# Nanobody edits against a Fibrobacter toxin

The target is a toxin from Fibrobacter, possibly a single domain of it, and the binder is a nanobody (VHH).

Target sequence: MYITDIKVRFDEEKAQKVLEKHGVVMEEVRQEILAERFKPELVRNQRDHEGQRMFLVIIKGYVICVPFVEEKDGTFFLKTAFPNRVYQRRYENGELRI

Starting binder: EVQLVESGGGLVQAGGSLRLSCAASGRSVSLRLMGWFRQAPGKERTFVARILVRIDSTYYADSVKGRFTISRDNAKNTVYLQMNSLKPEDTAIYYCAARITRDTLIRPQYWGQGTQVTVSS

The two are predicted to dock like this:
Amino acid sequence: MYITDIKVRFDEEKAQKVLEKHGVVMEEVRQEILAERFKPELVRNQRDHEGQRMFLVIIKGYVICVPFVEEKDGTFFLKTAFPNRVYQRRYENGELRI
Amino acid sequence: EVQLVESGGGLVQAGGSLRLSCAASGRSVSLRLMGWFRQAPGKERTFVARILVRIDSTYYADSVKGRFTISRDNAKNTVYLQMNSLKPEDTAIYYCAARITRDTLIRPQYWGQGTQVTVSS
Repeated sequence: MYITDIKVRFDEEKAQKVLEKHGVVMEEVRQEILAERFKPELVRNQRDHEGQRMFLVIIKGYVICVPFVEEKDGTFFLKTAFPNRVYQRRYENGELRI
Repeated sequence: EVQLVESGGGLVQAGGSLRLSCAASGRSVSLRLMGWFRQAPGKERTFVARILVRIDSTYYADSVKGRFTISRDNAKNTVYLQMNSLKPEDTAIYYCAARITRDTLIRPQYWGQGTQVTVSS
């Protein structure tokens, strides 16, 4: 018997927009989160996103910010994904560990 | 090797509270997912609660929602189960379980020895 693995989902239409805008494949992001290769963070703009949390994951050397919500059944719903230069700089300087 | 040691079990009257602890130790321990299971006499071991340690994400069996709270101590590899409003049907051996690595397809899960909780009428 095993502790139940986490569940992760995203909206396919949004995933297509993320791919077009940022070159980020949301399924790859989902796989990194399932593998627990992430760092949790609060979204930097708390004024407009009070309490919003995100995963930080590494995709092909780039830090990807992944805002999410936790659904009642414990599933993580990934809202979007995007690179961010502040986190990228910290990662490149060894100041961010994932 | 990882060792999990439960504590805090005992005898309590219905409506009472207990707090279980699970301390993890071992070389290069990196806790990712920890949880509690329980086994009533003559029954299968069943899920109670789990916590994703890095994000403090919790999930509970329906039978314990609102009564039990799982939490952890960041400074120590220790997970807690606060059990409130206890009922006779909560009587069981409570087991801690943990997974600590995700670097292979085989992801070993470790078990503690269990701690008895008995809820009297």

The site spans the target's N-terminal segment, Met1 to Ile6, the stretch from Leu34 to Pro40, and nearby strand and loop residues including Phe55, Glu70, Asp73 and Phe76. Numbering is sequential along each chain rather than by an antibody scheme.

However plausible, all structures and binding effects here are computed, not measured. Each step edits the incumbent, the best binder so far.

## Step 1: p.Arg50Tyr, p.Arg102Val, p.Arg107Ala

These edits are predicted to bind far more loosely than the starting design, which remains the incumbent. Beforehand, binder Arg50 rests against target Ile3, Arg102 hydrogen-bonds to the backbone of target Leu34, and Arg107 forms a salt bridge with target Asp5. The variant has no reliable placement. Removing so much positive charge beside an acidic patch is a plausible cause.

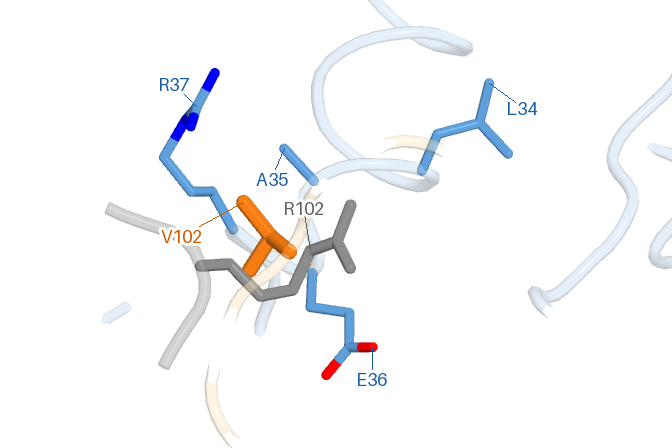
Binder p.Arg102Val overlaid on the earlier pose near target Leu34 to Arg37, with the old side chain gray, the new orange and target residues blue. In every panel, a dashed line is a polar contact in that particular model; the text goes by what most predictions agree on, which may be fewer bonds.

## Step 2: p.Arg54Pro, p.Ile55Val, p.Thr101Arg

In a word, the prediction is better, and this variant becomes the incumbent. In CDR2, Pro54 trades arginine's hydrogen bond to the target Phe38 backbone for contact with target Pro40. The smaller Val55 keeps target Pro40 and Phe55 and gains Phe38, but loses Arg53 and Phe68. In CDR3, Arg101 reaches target Glu36, where threonine had no lasting contact, and binder Arg107 gains a salt bridge to that glutamate. Better charge matching may contribute, though no edit is isolated.

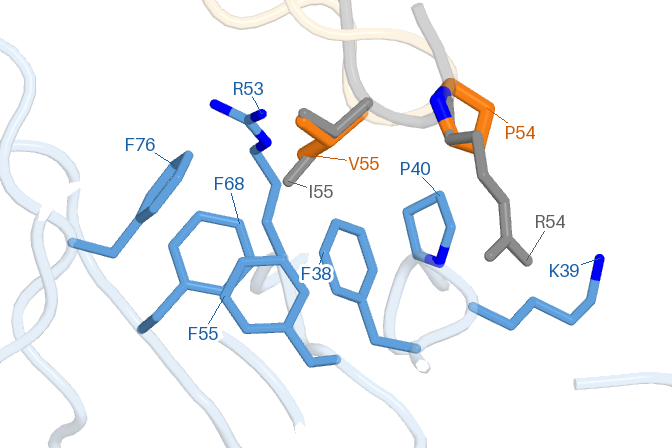
Binder p.Ile55Val and p.Arg54Pro near target Phe38, Pro40, Arg53 and Phe55.

## Step 3: p.Leu33Met, p.Leu52Gln, p.Ala98Ser

Against the incumbent, these edits are predicted to leave a much poorer binder. Binder Leu33 contacts target Ile3, Ala98 grazes it, and Leu52 lies against target Ile6 and Phe76. No dependable pose emerges for the variant. Polar glutamine may suit that hydrophobic patch badly.

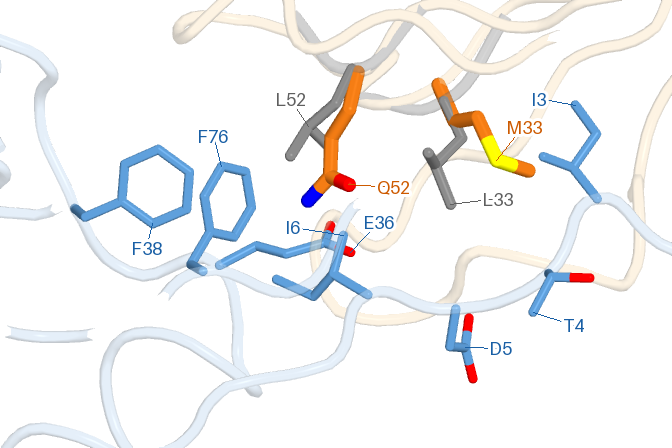
Binder p.Leu52Gln and p.Leu33Met overlaid on the earlier pose near target Ile3, Ile6 and Phe76.

## Step 4: p.Arg32Thr, p.Arg99Val, p.Gln109Asp

Predicted binding is far looser than the incumbent's. Binder Arg32 leans on target Glu36, Arg99 pairs with target Asp5 and hydrogen-bonds to the Ile3 backbone, and Gln109 hydrogen-bonds to the backbone of target Met1 and Ile3. The variant cannot be placed with confidence. Its side chains lack those hydrogen-bond donors at 99 and 109, and Asp109 adds negative charge against an already acidic site.

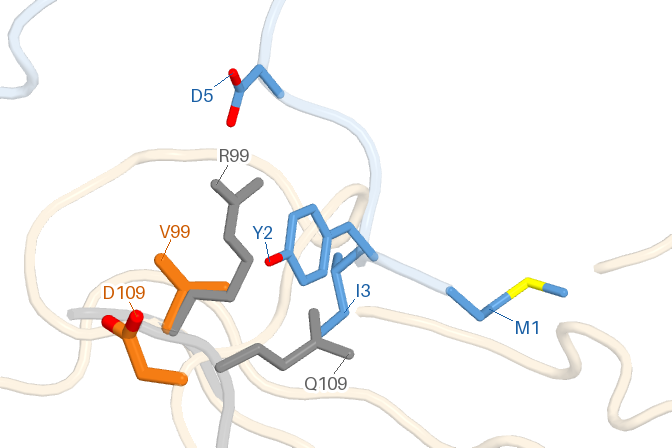
Binder p.Arg99Val and p.Gln109Asp overlaid on the earlier pose near target Met1, Tyr2, Ile3 and Asp5.

## Step 5: p.Val29Phe, p.Leu31Thr, p.Arg107Val

The computed verdict, in a word, is worse. CDR1 positions 29 and 31 make no lasting target contact before or after. Binder Arg107 bridges target Asp5 and Glu36, whereas Val107 only brushes target Met1. The pose shifts, and binder Arg99 gains target Glu36 but lets go of Ile3. The lost salt bridges are the most visible candidate cause.

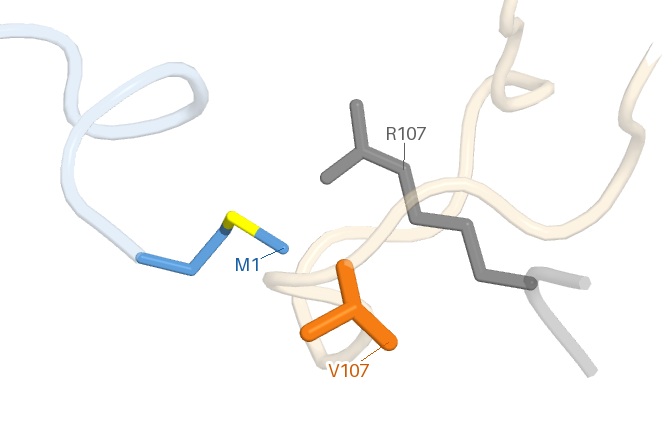
Binder p.Arg107Val near target Met1, with the old binder overlaid on the new pose.

## Step 6: p.Ala97Gly, p.Arg101Lys, p.Asp103Tyr

Compared with the incumbent, this variant is expected to be a far poorer binder. All the edits lie in CDR3: Ala97 lightly contacts target Ile3, Arg101 meets target Glu36, and Asp103 skims target Ala35 and Arg37. No convincing pose results, and such modest contacts do not explain why.

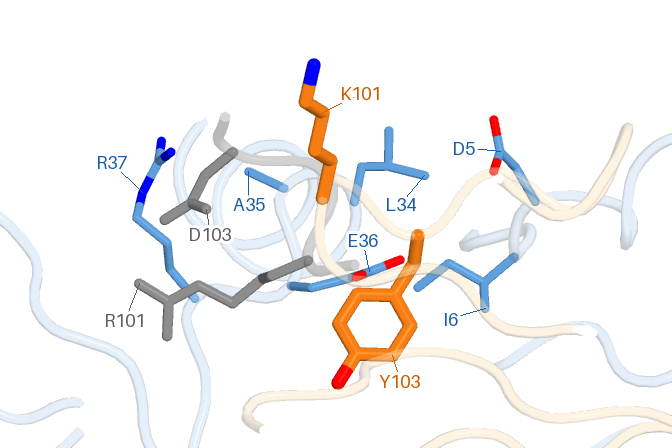
Binder p.Asp103Tyr and p.Arg101Lys overlaid on the earlier pose near target Ala35, Glu36 and Arg37.

## Step 7: p.Leu33Asn, p.Thr58His, p.Gln109Met

This variant is modelled as binding far more loosely than the incumbent. Binder Asn33 exchanges leucine's contact with target Ile3 for hydrogen bonds to target Glu36 and the Thr4 backbone. Met109 touches target Thr4 but loses glutamine's backbone bonds to Met1 and Ile3. His58, like threonine, only grazes target Glu70. Binder Arg99 also leaves target Ile3, so the new polar bonds apparently cannot compensate for a loosened N-terminal segment.

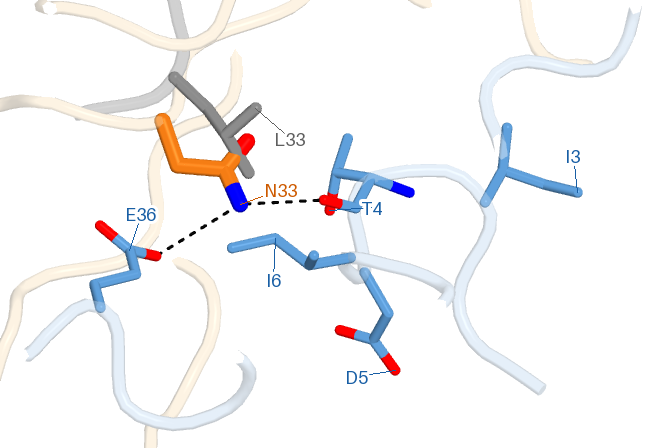
Binder p.Leu33Asn near target Ile3, Thr4 and Glu36.

## Step 8: p.Met34Leu, p.Tyr59Trp, p.Arg99Gly

In short, the prediction is much worse. Binder Met34 is marginally in contact with target Ile3, Tyr59 rests against target Asp73, and Arg99 holds target Ile3 and Asp5. The variant yields no trustworthy pose. Glycine removes the Asp5 salt bridge and may loosen CDR3, making position 99 a suspect as in step 4.

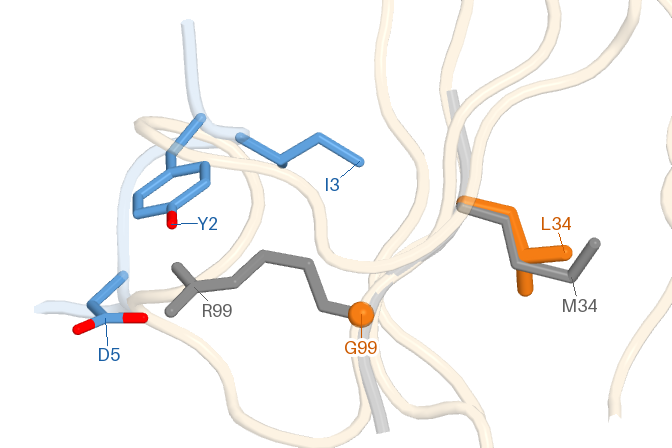
Binder p.Arg99Gly and p.Met34Leu overlaid on the earlier pose near target Tyr2, Ile3 and Asp5.

## Step 9: p.Leu33Met, p.Leu52Tyr

Against the incumbent, these edits are predicted to give a far better binder, and both are carried forward. Binder Met33 keeps target Ile3 and extends to Asp5. Tyr52 retains target Ile6 and Phe76, adds Phe38, and both contacts and hydrogen-bonds to Glu36. Its ring and hydroxyl seem well matched to a hydrophobic patch with an acidic rim.

Elsewhere, binder Arg50 gains a hydrogen bond to the target Thr4 backbone, while Arg99 loses its bond to Ile3. Binder Pro54 and Val55 leave target Pro40 for Phe38 and Phe76, respectively. Since Met33 also appears in step 3, the contrast points toward position 52, although that step changes Ala98 too.

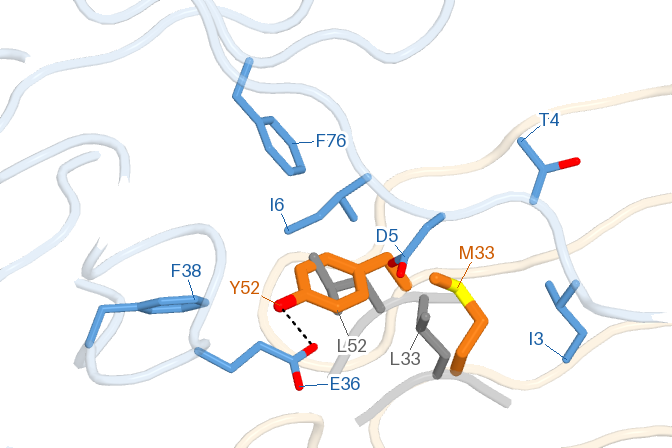
Binder p.Leu52Tyr and p.Leu33Met near target Ile3, Asp5, Ile6, Glu36, Phe38 and Phe76.

## Step 10: p.Arg32Ser, p.Asp103Ser, p.Thr104Ser

Predicted binding is looser than the incumbent's. Binder Arg32 lies against target Glu36, which the short Ser32 and Ser103 hardly reach. Position 104 stays off the interface. Binder Arg101 gains contacts with target Glu36 and Phe38, but Met33 loses target Asp5, Arg50 its bond to Thr4, and Ala97 its contact with Ile3.

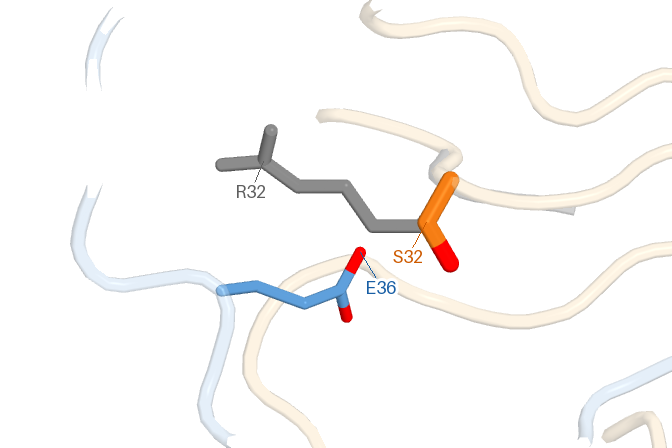
Binder p.Arg32Ser near target Glu36.

## Step 11: p.Ser57Lys, p.Arg102Trp, p.Asp103Val

Summed up, the modelled outcome is far worse. Binder Lys57 replaces serine's hydrogen bond to target Glu70 with a salt bridge and keeps Phe76. Trp102 still meets target Glu36 but loses arginine's salt bridge to Asp5 and the backbone bond to Glu36. Position 103 makes no lasting contact either way. Binder Tyr59 and Ala97 also lose target Asp73 and Ile3, respectively. The new charge pair seemingly cannot offset these losses.

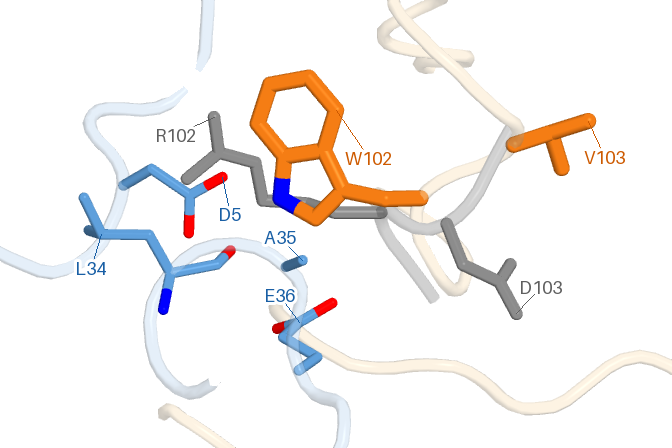
Binder p.Arg102Trp and p.Asp103Val near target Asp5, Leu34 and Glu36.

## Step 12: p.Arg32Leu, p.Tyr52Asp, p.Tyr59Leu

Relative to the incumbent, a much poorer binder is predicted. The edits remove binder Arg32 from target Glu36, Tyr52 from the hydrophobic patch, and Tyr59 from target Thr4 and Asp73. No reliable pose remains. Asp52 would put a negative charge beside target Glu36 and leave Phe38 and Phe76 poorly covered.

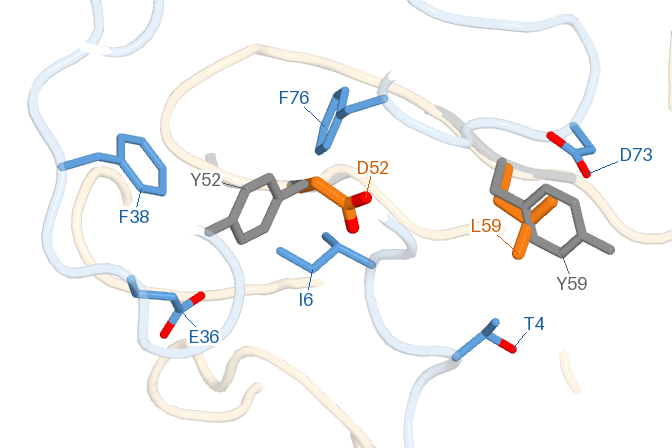
Binder p.Tyr52Asp and p.Tyr59Leu overlaid on the earlier pose near target Glu36, Phe38, Asp73 and Phe76.

## Step 13: p.Arg32Ser, p.Asp103Ser

The variant is expected to bind more loosely than the incumbent. Both serines only skim target Glu36, and the pose shifts. Binder Met33 moves from target Asp5 to Thr4, Phe37 loses target Met1, and Arg50 loses its bond to Thr4. The setback in step 10 therefore does not require p.Thr104Ser.

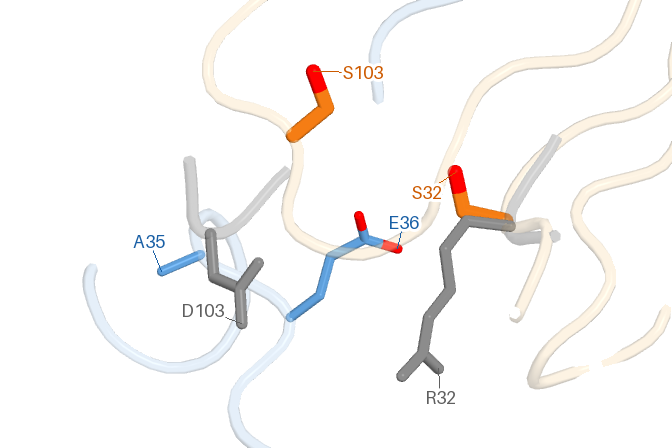
Binder p.Arg32Ser and p.Asp103Ser near target Ala35 and Glu36.

## Step 14: p.Arg32Ser, p.Ile100Glu, p.Arg107Val

In a word, the prediction is worse. Here binder Ser32 hydrogen-bonds to target Glu36, and Glu100 comes marginally into contact with it. Arg107 has no lasting target contact in this incumbent, nor does Val107. Binder Arg50 loses target Ile3 and Thr4. With Asp103 intact, suspicion falls on p.Arg32Ser, though every edit here makes the binder less positive.

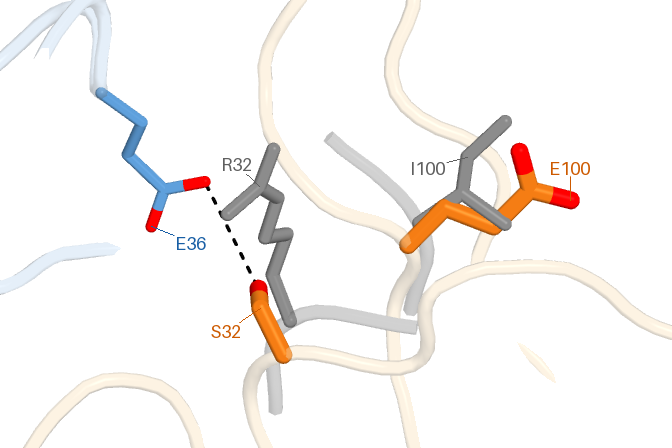
Binder p.Arg32Ser and p.Ile100Glu near target Glu36.

## Step 15: p.Gly35Asn, p.Tyr52Asn

Against the incumbent, these edits are predicted to leave a far poorer binder. Binder Gly35 sits just within reach of target Ile3, and Tyr52 spans target Ile6, Glu36, Phe38 and Phe76. The variant's placement is uncertain. Asn35 may crowd the isoleucine, while Asn52 offers little nonpolar surface.

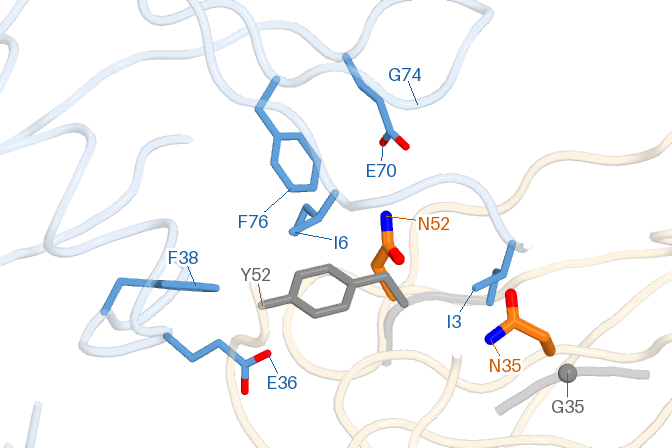
Binder p.Tyr52Asn and p.Gly35Asn overlaid on the earlier pose near target Ile3, Ile6, Phe38 and Phe76.

## Step 16: p.Tyr52Gly, p.Ala97Asn, p.Arg99Thr

Computed binding is far looser than the incumbent's, with no credible pose. The edits strip away binder Tyr52's ring, put a polar group where Ala97 meets target Ile3, and remove Arg99's salt bridges to target Asp5 and Glu36. Any of these could be responsible.

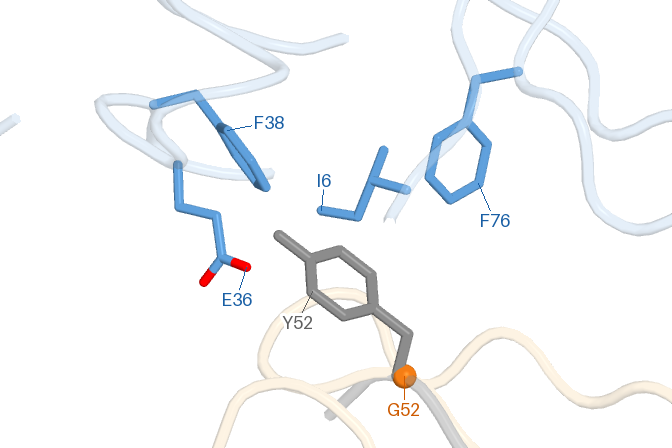
Binder p.Tyr52Gly overlaid on the earlier pose near target Ile6, Glu36, Phe38 and Phe76.

## Step 17: p.Val53Leu, p.Leu105Gly, p.Pro108Thr

The one-word prediction is better, and the variant becomes the incumbent. Neither binder position 53 in CDR2 nor 105 and 108 in CDR3 makes lasting target contact, before or after. The contacts do not explain the gain, and an effect on loop shape is only conjecture.

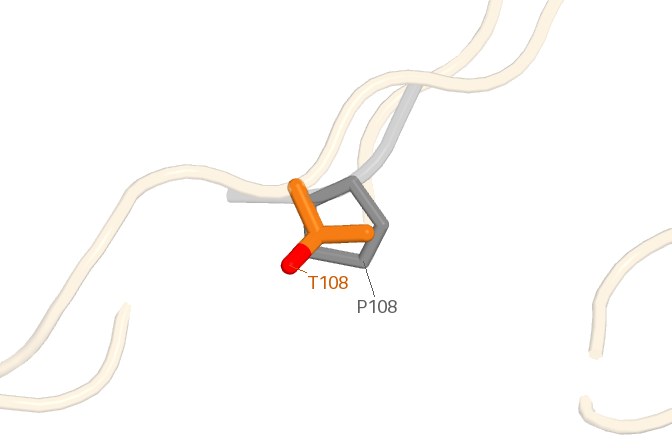
Binder p.Pro108Thr, with no target residue close enough to draw.

## Step 18: p.Arg32Ser, p.Asp103Ser

Against the new incumbent, this pair is predicted to give a poorer binder. Binder Ser32 scarcely reaches target Glu36, and position 103 stays clear of the target. Binder Arg101 engages target Glu36, but Met33 loses target Asp5, and Phe47 and Arg50 lose target Thr4. Arg50's bond disappears in every Ser32 variant, suggesting that Arg32 helps seat the binder.

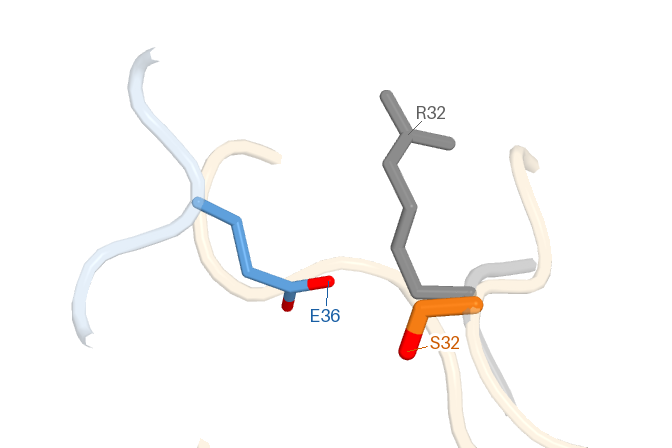
Binder p.Arg32Ser near target Glu36.

## Step 19: p.Ile100Glu, p.Thr104Ser, p.Ile106Gly

Predicted binding is on par with the incumbent, which is retained. Binder Glu100 loses isoleucine's faint contact with target Glu36, positions 104 and 106 stay off the interface, and binder Arg45 gains target Met1. These CDR3 positions appear tolerant, which argues against Glu100 alone explaining step 14.

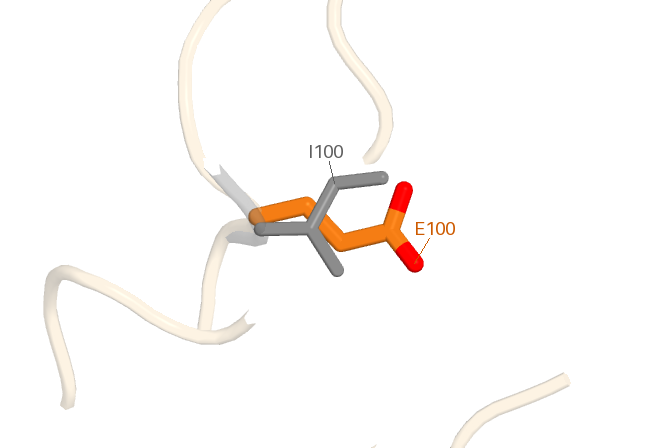
Binder p.Ile100Glu, with no target residue close enough to draw.

## The resulting design

The best design overall comes from step 17 and carries p.Leu33Met, p.Leu52Tyr, p.Val53Leu, p.Arg54Pro, p.Ile55Val, p.Thr101Arg, p.Leu105Gly and p.Pro108Thr. It is predicted to be far better than the start, with a confidently modelled interface.

Final binder: EVQLVESGGGLVQAGGSLRLSCAASGRSVSLRMMGWFRQAPGKERTFVARIYLPVDSTYYADSVKGRFTISRDNAKNTVYLQMNSLKPEDTAIYYCAARIRRDTGIRTQYWGQGTQVTVSS

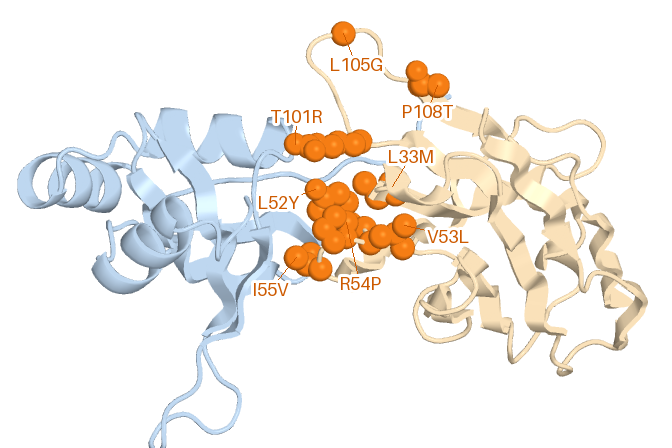
The whole final complex, with the target pale blue, the binder pale orange and side chains that differ from the start as orange spheres.

## What the target wants from a binder

The predictions favor nonpolar cover for target Met1 and Ile3, supplied by binder Met33, Phe37, Ala97 and Trp111, with hydrogen-bond donors at Arg50 and Gln109 to hold that segment's backbone. They favor tyrosine at binder position 52, covering target Ile6, Phe38 and Phe76 while bonding to Glu36. Compact Pro54 and Val55 border this patch, and binder Ser57 and Tyr59 meet target Glu70 and Asp73. Around target Asp5 and Glu36, they favor arginines at binder positions 32, 99 and 102.

Because edits arrive in groups, individual preferences remain inferences. The predictions disfavor glycine or small polar residues at binder position 52, asparagine at 33, 35 or 97, loss of Gln109, and removal of the arginines facing the acidic patch. Binder positions 100, 104 and 106 appear to leave the most freedom.